# Side-chain swaps in a minibinder against a Bacteroidota DUF1735 domain-containing protein

Target sequence: MFMAAAWALTGCEKLNKVNFEHKIDVYFDVNPVNPGNYTYAEVVVTNDIEEVLNDYKGSLDKLQSLKIIGFEMTVEFPAGSTFDPYDNLDAYISAGNLGEGLIATIDPVPDGGLTTIAFYAEDLELVDYFQYDTFTLWVKGSNSGQTIGVTSFKVTMKVAVETQVL

Starting minibinder: MDLKAIFAGNERLYDRTIRLFEKNKGGAEVVFIAAEGPDARTEADRAAIREYYREYLERKKKEKEKQ

Modelled complex:
């Protein structure tokens, strides 16, 4: 039982992939609007995934998979504001020359005075989108209720990341 | 390029843009998008905001290099 056995275990570096979760918070405001269909948000987000990957000894060119595993939207202000005015919401990502990709949906938006809603996460591979320095988050949908005043939202995106390591 | 000039006297919209930019830790440009209403942005306004964001990131990079 020698160092050769240890090297054989190290030789399982063919399984040298790391999986982790990464959370991205994005904040935006929505002006009051009449009932209708809108693009509520267009937010250009600085992509920090390369720095995160470096912490795991990965890199952009070793990134194997990046998928949404959670997408939540929260009303932060004003107090008492809820999602009740909204009927449906969709979230999209774009970057560089890539077109919009659907990443999350909620249709219908549940009634009941909710201040946080969880979208259905789409099974879209995002590796190509995260090769750019920035990406754009889009939130679109409809509201049959009148909104009053400016409403402040937070989006929390949780992604499952798979990268090769050194 | 002065971001206040882009907002043409809409101090409330300017202050909120700055607050949201800071809340996103300088890592996001926030464009208020309403299909209608007084705060709807033109494509020219959106382009000017993107230019401001690019210049902001450059300035922050230089500040970190000095400190």
């Amino acid at each position: 039982m020698f160092m050769a056995a240890a090297w054989a275990l190290t030789g399982c570096e063919k399984l040298n992939k790391v999986n982790f979760e990464h959370k991205i918070d994005v904040y935006f405001d929505v002006n009051p609007v009449n009932p209708g269909n809108y693009t509520y948000a267009e937010v250009v987000v600085t992509n920090d995934i390369e720095e995160v990957l470096n912490d795991y000894k990965g890199s952009l060119d070793k990134l194997q998979s990046l998928k949404i595993i959670g997408f939540e939207m929260t009303v932060e202000f004003p107090a008492g504001s809820t999602f009740d005015p909204y009927d449906n919401l969709d979230a999209y990502i774009s970057a560089g020359n890539l077109g919009e990709g659907l990443i999350a949906t909620i249709d219908p938006v549940p009634d009941g005075g909710l201040t946080t809603i969880a979208f259905y996460a789409e099974d879209l591979e995002l590796v190509d989108y995260f090769q750019y320095d920035t990406f754009t988050l889009w939130v679109k949908g409809s509201n049959s209720g009148q909104t009053i005043g400016v409403t402040s939202f937070k989006v929390t995106m949780k992604v499952a990341v798979e990268t090769q390591v050194l | 390029m002065d971001l206040k000039a882009i907002f043409a006297g809409n101090e409330r919209l300017y202050d909120r843009t700055i607050r949201l930019f800071e809340k996103n830790k300088g890592g996001a440009e926030v464009v208020f998008i309403a299909a209608e209403g007084p705060d709807a942005r033109t494509e020219a306004d959106r382009a000017a905001i993107r230019e401001y964001y690019r210049e902001y990131l450059e300035r922050k990079k230089k500040e970190k290099e000095k400190q």

All structures and binding outcomes here are computed, not measured.

## L20K/R46I

The starting binder has no reliable pose, so the partners of its L20 (helix 2) and R46 (helix 3) are unknown. The predicted change in binding for L20K/R46I is a decrease. The mutant's placement is also uncertain, leaving no contacts to explain why.

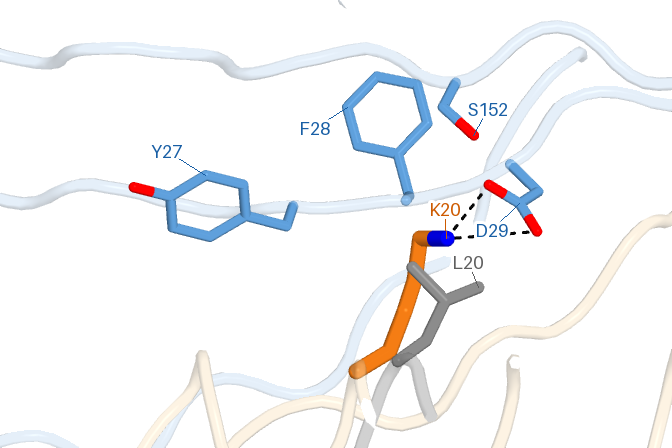
L20K near target Y27, F28 and D29, with the old side chain gray, the new one orange and target residues blue. Each close-up shows one of several predicted models, with close polar atoms joined by dashes; a bond that most other predictions lack is treated as absent in the text.

## K23R/A35M

Binder K23 (helix 2) and A35 (a loop) likewise lack known partners. Incorporating K23R/A35M is predicted to leave affinity about the same. R23 meets target Y27 and forms a salt bridge with E76, while M35 grazes target Y38, but the pair is not kept.

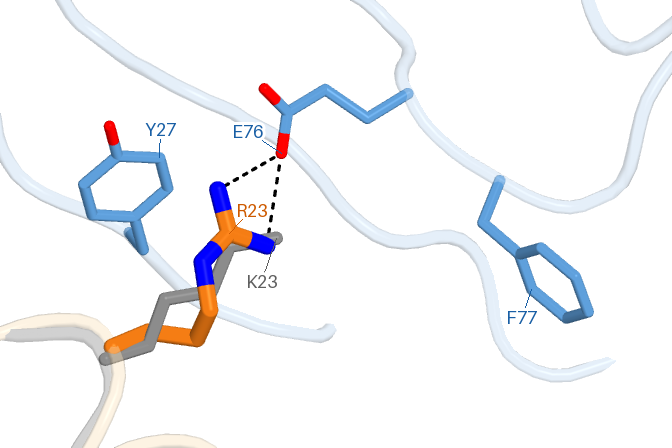
K23R near target Y27, E76 and F77.

## E29V

Binder E29 lies in the strand, again without established contacts. For binding to the target, E29V is predicted to be highly beneficial. V29 makes a backbone hydrogen bond with target V44. Valine suits strands, and shedding a negative charge may ease the approach to an acidic target. This mutant becomes the parent sequence.

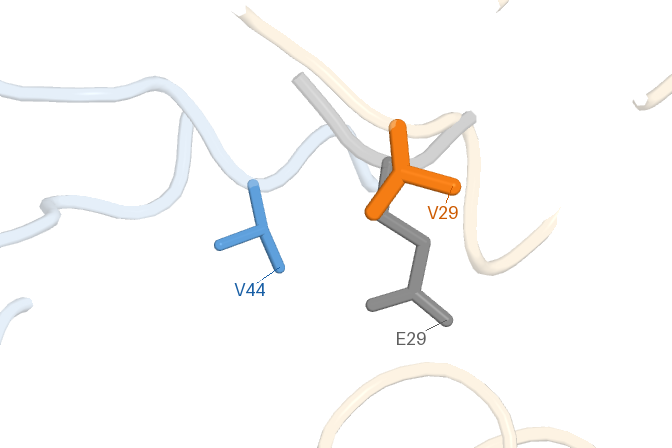
E29V beside target V44.

## V31A/Y53L

Binder V31, just past the strand, bonds to the backbone of target E42 and touches E42 and V44. Binder Y53, in helix 3, rests against target V44 and hydrogen-bonds to T46. Relative to the parent sequence, V31A/Y53L reduces predicted binding. A31 no longer reaches V44, and L53 cannot hydrogen-bond to T46. Either loss could matter.

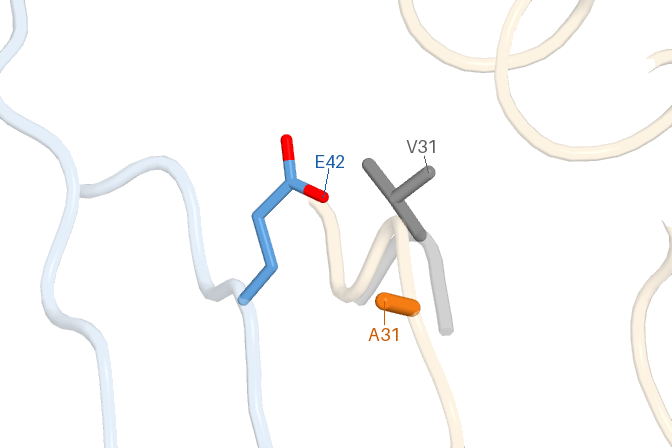
V31A beside target E42, with the old binder laid onto the new pose.

## L20F/N24H

In helix 2, binder L20 lies against target Y27, F28 and D29, while binder N24 touches Y27 and hydrogen-bonds to its backbone. The computed effect of L20F/N24H is a large drop in binding. The pose becomes uncertain, perhaps because two rings cannot fit where the helix sits close to the target.

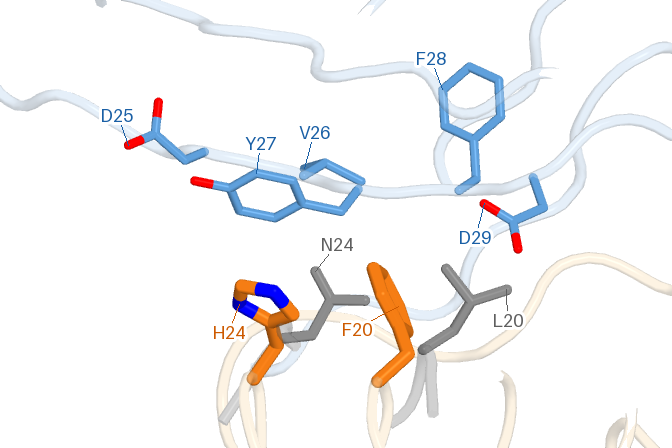
L20F/N24H near target residues D25 through D29.

## V30I/K64Y

Binder strand residue V30 nestles against target F28 and V43, and K64 in helix 3 forms a salt bridge with target E51. Incorporating V30I/K64Y is expected to reduce affinity sharply. I30 touches target V44 instead, Y64 finds no lasting partner, and binder residues 32 to 34 lose contacts. A displaced strand or the missing bridge could be responsible.

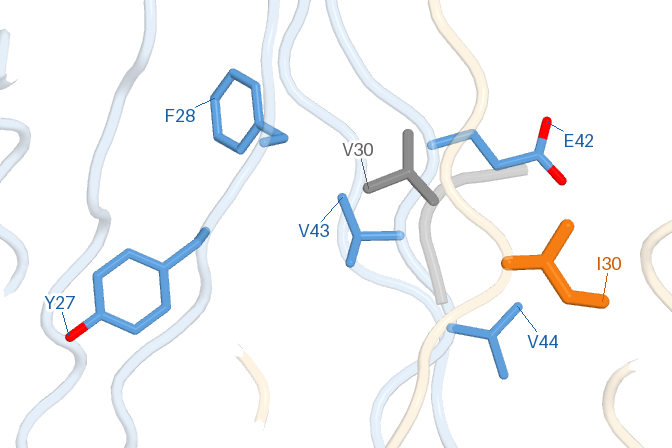
V30I near target F28, V43 and V44.

## T17M/I33V

Binder T17, in helix 2, has no stable target contact, while loop residue I33 leans on target D29 and V30. For predicted binding, T17M/I33V is strongly beneficial. M17 stays off the target and V33 only brushes target Y40 and A41, so the contacts do not explain the gain. Both swaps join the parent sequence.

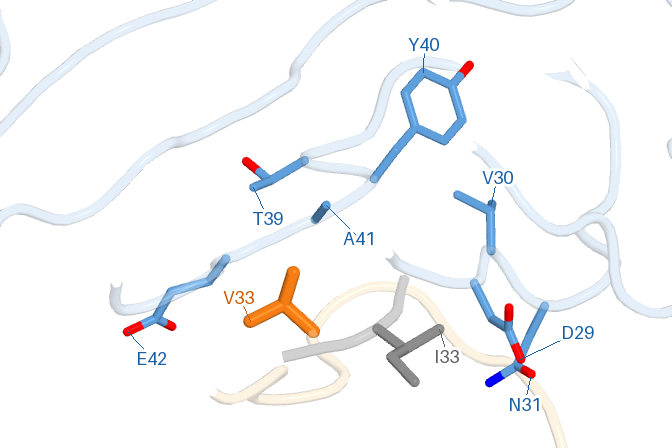
I33V near target D29, V30, Y40 and A41.

## Y53M/L57Q

In helix 3, binder Y53 touches target V44 and hydrogen-bonds to T46, and binder L57 skims target T46 and T134. The Y53M/L57Q mutant is predicted to bind far more weakly than the parent sequence. M53 touches V44 and T46 without the hydrogen bond. Q57 contacts target T46 and D133 and bonds to the N47 backbone. As with Y53L, losing tyrosine's hydroxyl is a plausible cost, though neither swap is tested alone.

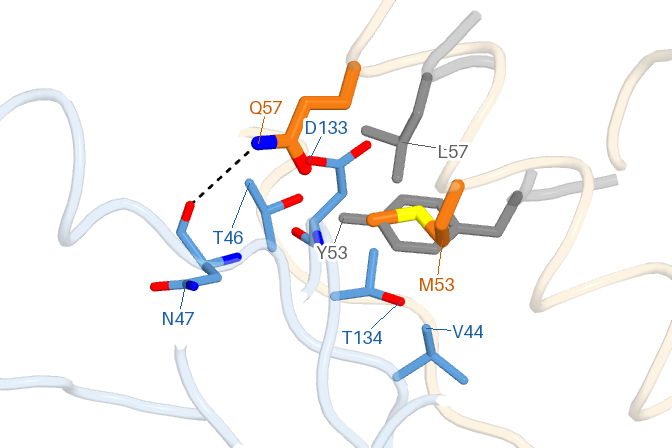
Y53M/L57Q near target V44, T46, N47 and D133.

## G27S/V29M

Binder G27, just before the strand, makes a backbone hydrogen bond with target T46. Binder V29 does so with target V44, which its side chain also touches. The predicted binding change for G27S/V29M is an increase. Both backbone bonds persist, although M29 gives up the side-chain contact. Serine may stiffen the entry to the strand, but the credit cannot be divided. Both swaps enter the parent sequence.

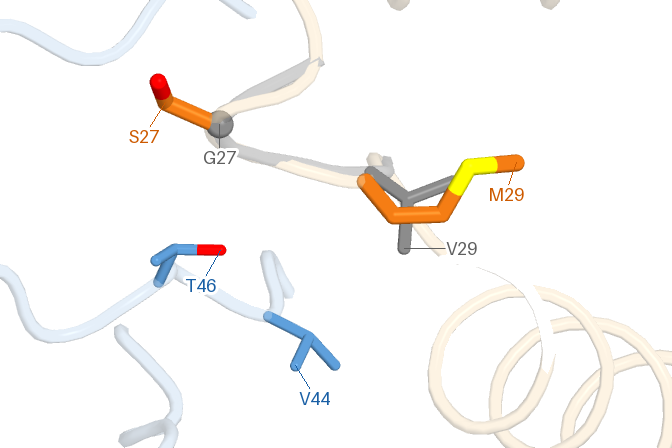
G27S/V29M beside target V44 and T46.

## K23L/V30I

Binder K23 lies against target Y27 and pairs with E76, while binder V30 contacts target F28 and V43. Incorporating K23L/V30I lowers the modelled affinity. I30 keeps both partners, but uncharged L23 keeps only Y27, and binder F32 leaves target Y40, A41 and E42. The lost bridge and shifted loop may outweigh new contacts elsewhere.

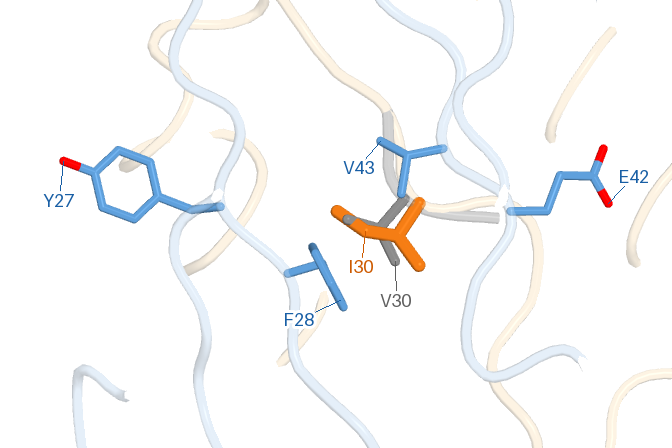
V30I near target F28 and V43.

## K23R/R46P

Binder K23 engages target Y27 and E76, and R46 in helix 3 lightly touches target E42. For binding, K23R/R46P is predicted to be very detrimental. R23 retains both interactions, P46 makes none that last, and the loop at binder F32 and V33 loses contacts. Proline disrupts helices, making it the likelier cause.

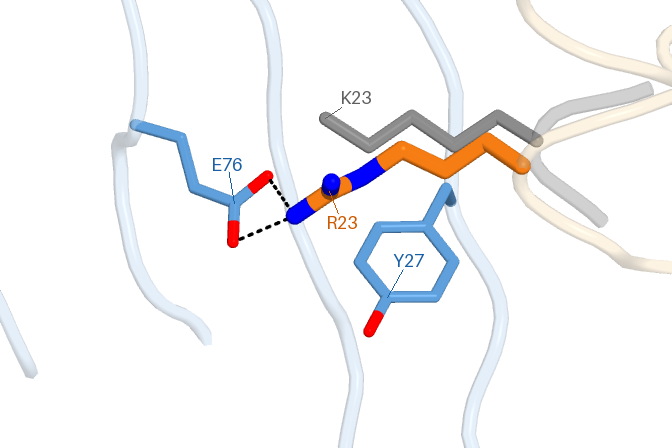
K23R beside target Y27 and E76.

## K23S/D39H

Binder K23 holds its bridge to target E76 beside Y27, and binder loop residue D39 hydrogen-bonds to target N31. Compared with the parent sequence, K23S/D39H greatly weakens computed binding. S23 touches only Y27, H39 has no consistent partner, and binder V33 also loses its backbone bond to N31. Removing polar anchors at two sites probably loosens the interface.

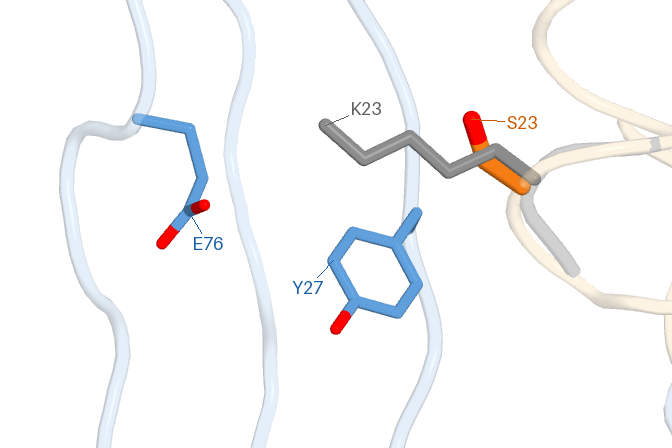
K23S near target Y27 and E76.

## V31I

Binder V31 touches target E42 and bonds to its backbone. The modelled change in binding for V31I is a decrease. I31 adds contact with target V44, and the following loop gains backbone bonds, but binder F32 loses its side-chain contacts with target Y40, A41 and E42. The extra methyl group may push that ring out of place.

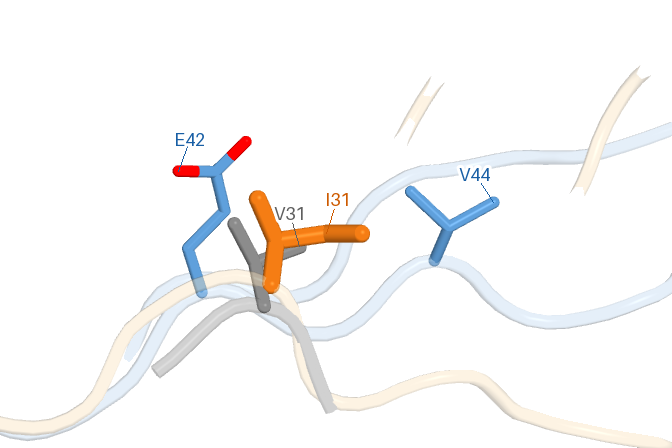
V31I beside target E42 and V44.

## A28L/F32N

Binder strand residue A28 touches target V45, and the F32 ring spans target T39 through E42. Incorporating A28L/F32N is predicted to reduce affinity. L28 reaches target V26, V43 and V45, but N32 merely grazes target D29 and E42. A small amide probably cannot replace the ring's broad surface, though leucine may also crowd the strand.

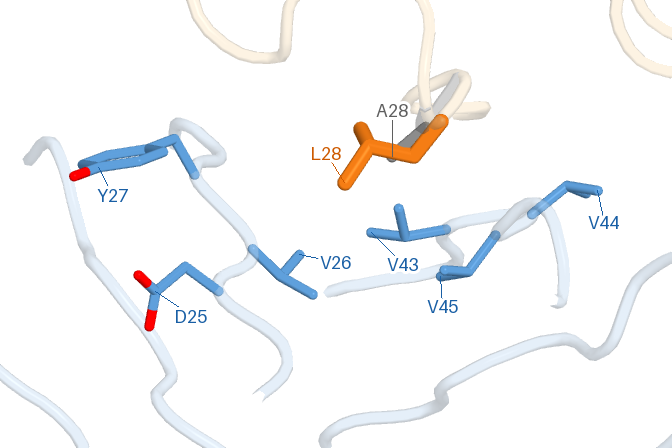
A28L near target V26, V43 and V45.

## S27R

Binder S27 pairs its backbone with target T46. For binding, S27R is computed to be detrimental. R27 keeps that bond and adds a salt bridge to target D48, yet binder F32 again leaves target Y40, A41 and E42. A bridge that is likely exposed to water may not repay that loss.

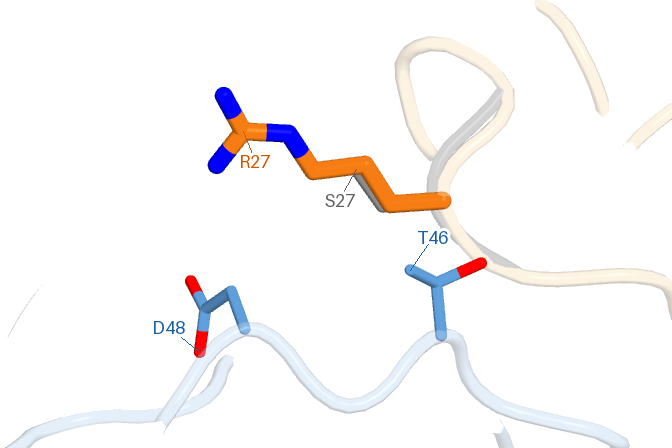
S27R beside target T46 and D48.

## V31S

Binder V31 meets target E42 through both backbone and side chain. What V31S does to predicted binding is reduce it greatly. S31 adds hydrogen bonds to E42, but binder V33 loses target D29 and binder E36 loses its packing with target Y38. Valine's branched, nonpolar shape may position the loop in a way that extra hydrogen bonds cannot.

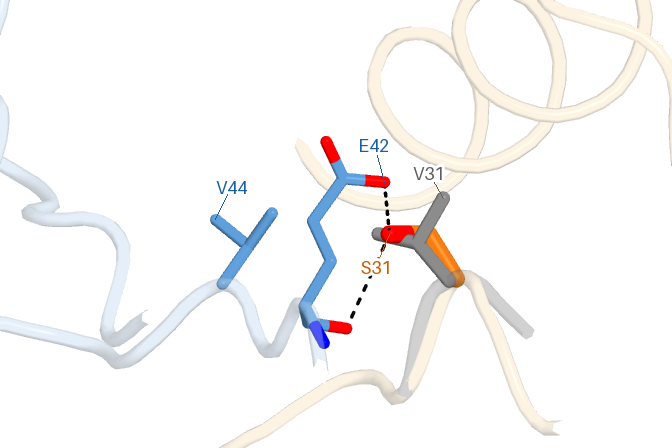
V31S near target E42 and V44.

## K23W/D39H

Binder K23 contacts target Y27 and E76, and binder D39 bonds to target N31. The predicted binding change for K23W/D39H is a steep decrease. W23 covers target Y27, E76 and S152 but cannot form a salt bridge, and H39 again lets go of N31. Added bulk apparently cannot replace the polar links, although the shared D39H could account for both this result and that of K23S/D39H.

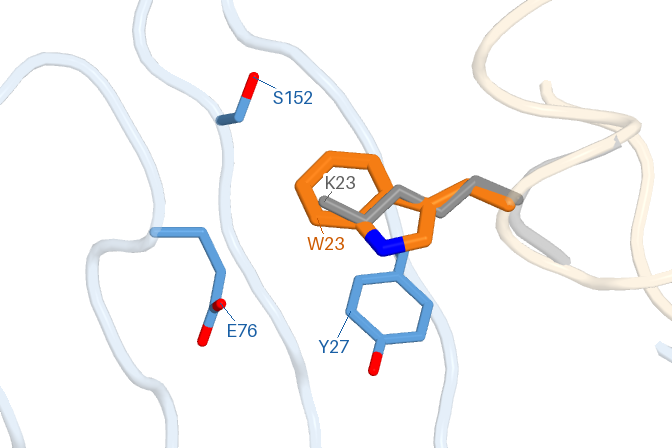
K23W against target Y27, E76 and S152.

## R16H/V30F

Binder R16, in helix 2, forms a salt bridge with target D29, hydrogen-bonds to N31 and touches V150. Binder V30 sits against target F28 and V43. Incorporating R16H/V30F is expected to cut affinity substantially. H16 reaches only D29, without the bridge. F30 contacts target F28, D29 and A41, and the binder's loop loses contacts. Both the shorter reach of histidine and crowding by phenylalanine may contribute.

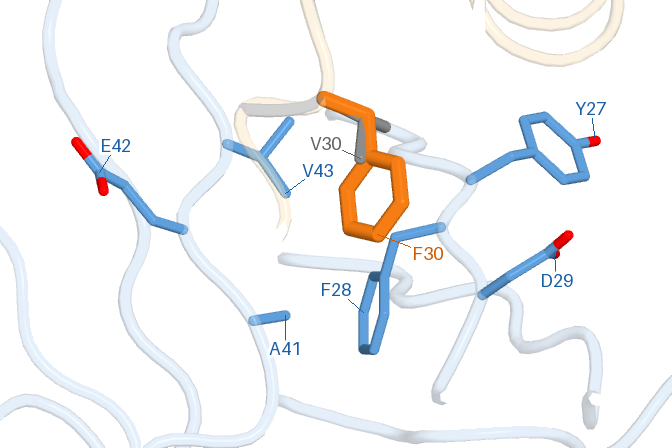
V30F near target F28, D29, A41 and V43.

## The best design

The best design carries T17M, G27S, E29M and I33V. It has a confidently modelled interface and is predicted to bind far better than the start.

Final sequence: MDLKAIFAGNERLYDRMIRLFEKNKGSAMVVFVAAEGPDARTEADRAAIREYYREYLERKKKEKEKQ

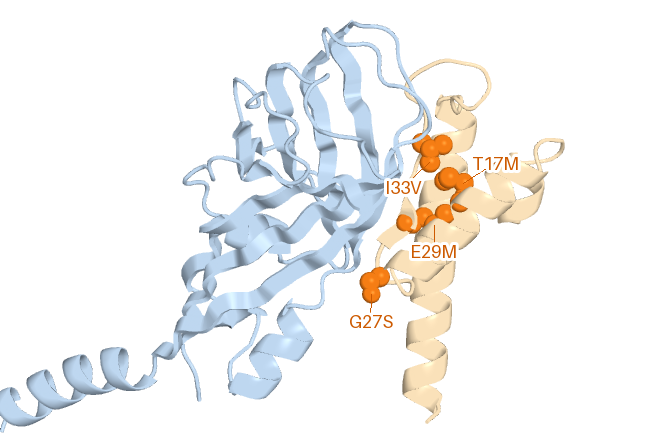
The final complex, with the target pale blue, the binder pale orange and side chains that differ from the start as orange spheres.

## What this target wants

The predictions favor a binder strand whose backbone pairs with target T46, V44 and E42 through binder positions 27, 29 and 31. They favor a small residue at 27, an uncharged one at 29, and valine at 30 and 31. Position 31 is especially particular, since either isoleucine or serine alone lowers predicted binding.

Around the strand, the evidence comes mostly from paired swaps and is less certain. The favored binder lays F32 across target T39 to E42, sets L20 against target F28 and D29, and bonds N24 to target Y27. Positive side chains at binder 16 and 23 meet target D29 and E76, and R50 pairs with target E42. Binder D39 and Y53 supply hydrogen bonds to target N31 and T46.

The predictions argue against glutamate at binder 29, proline at 46, extra bulk at 30 and removal of those polar anchors. A new contact is a poor guide by itself, because several mutants that gain one also dislodge F32 or its loop and are predicted to bind more weakly.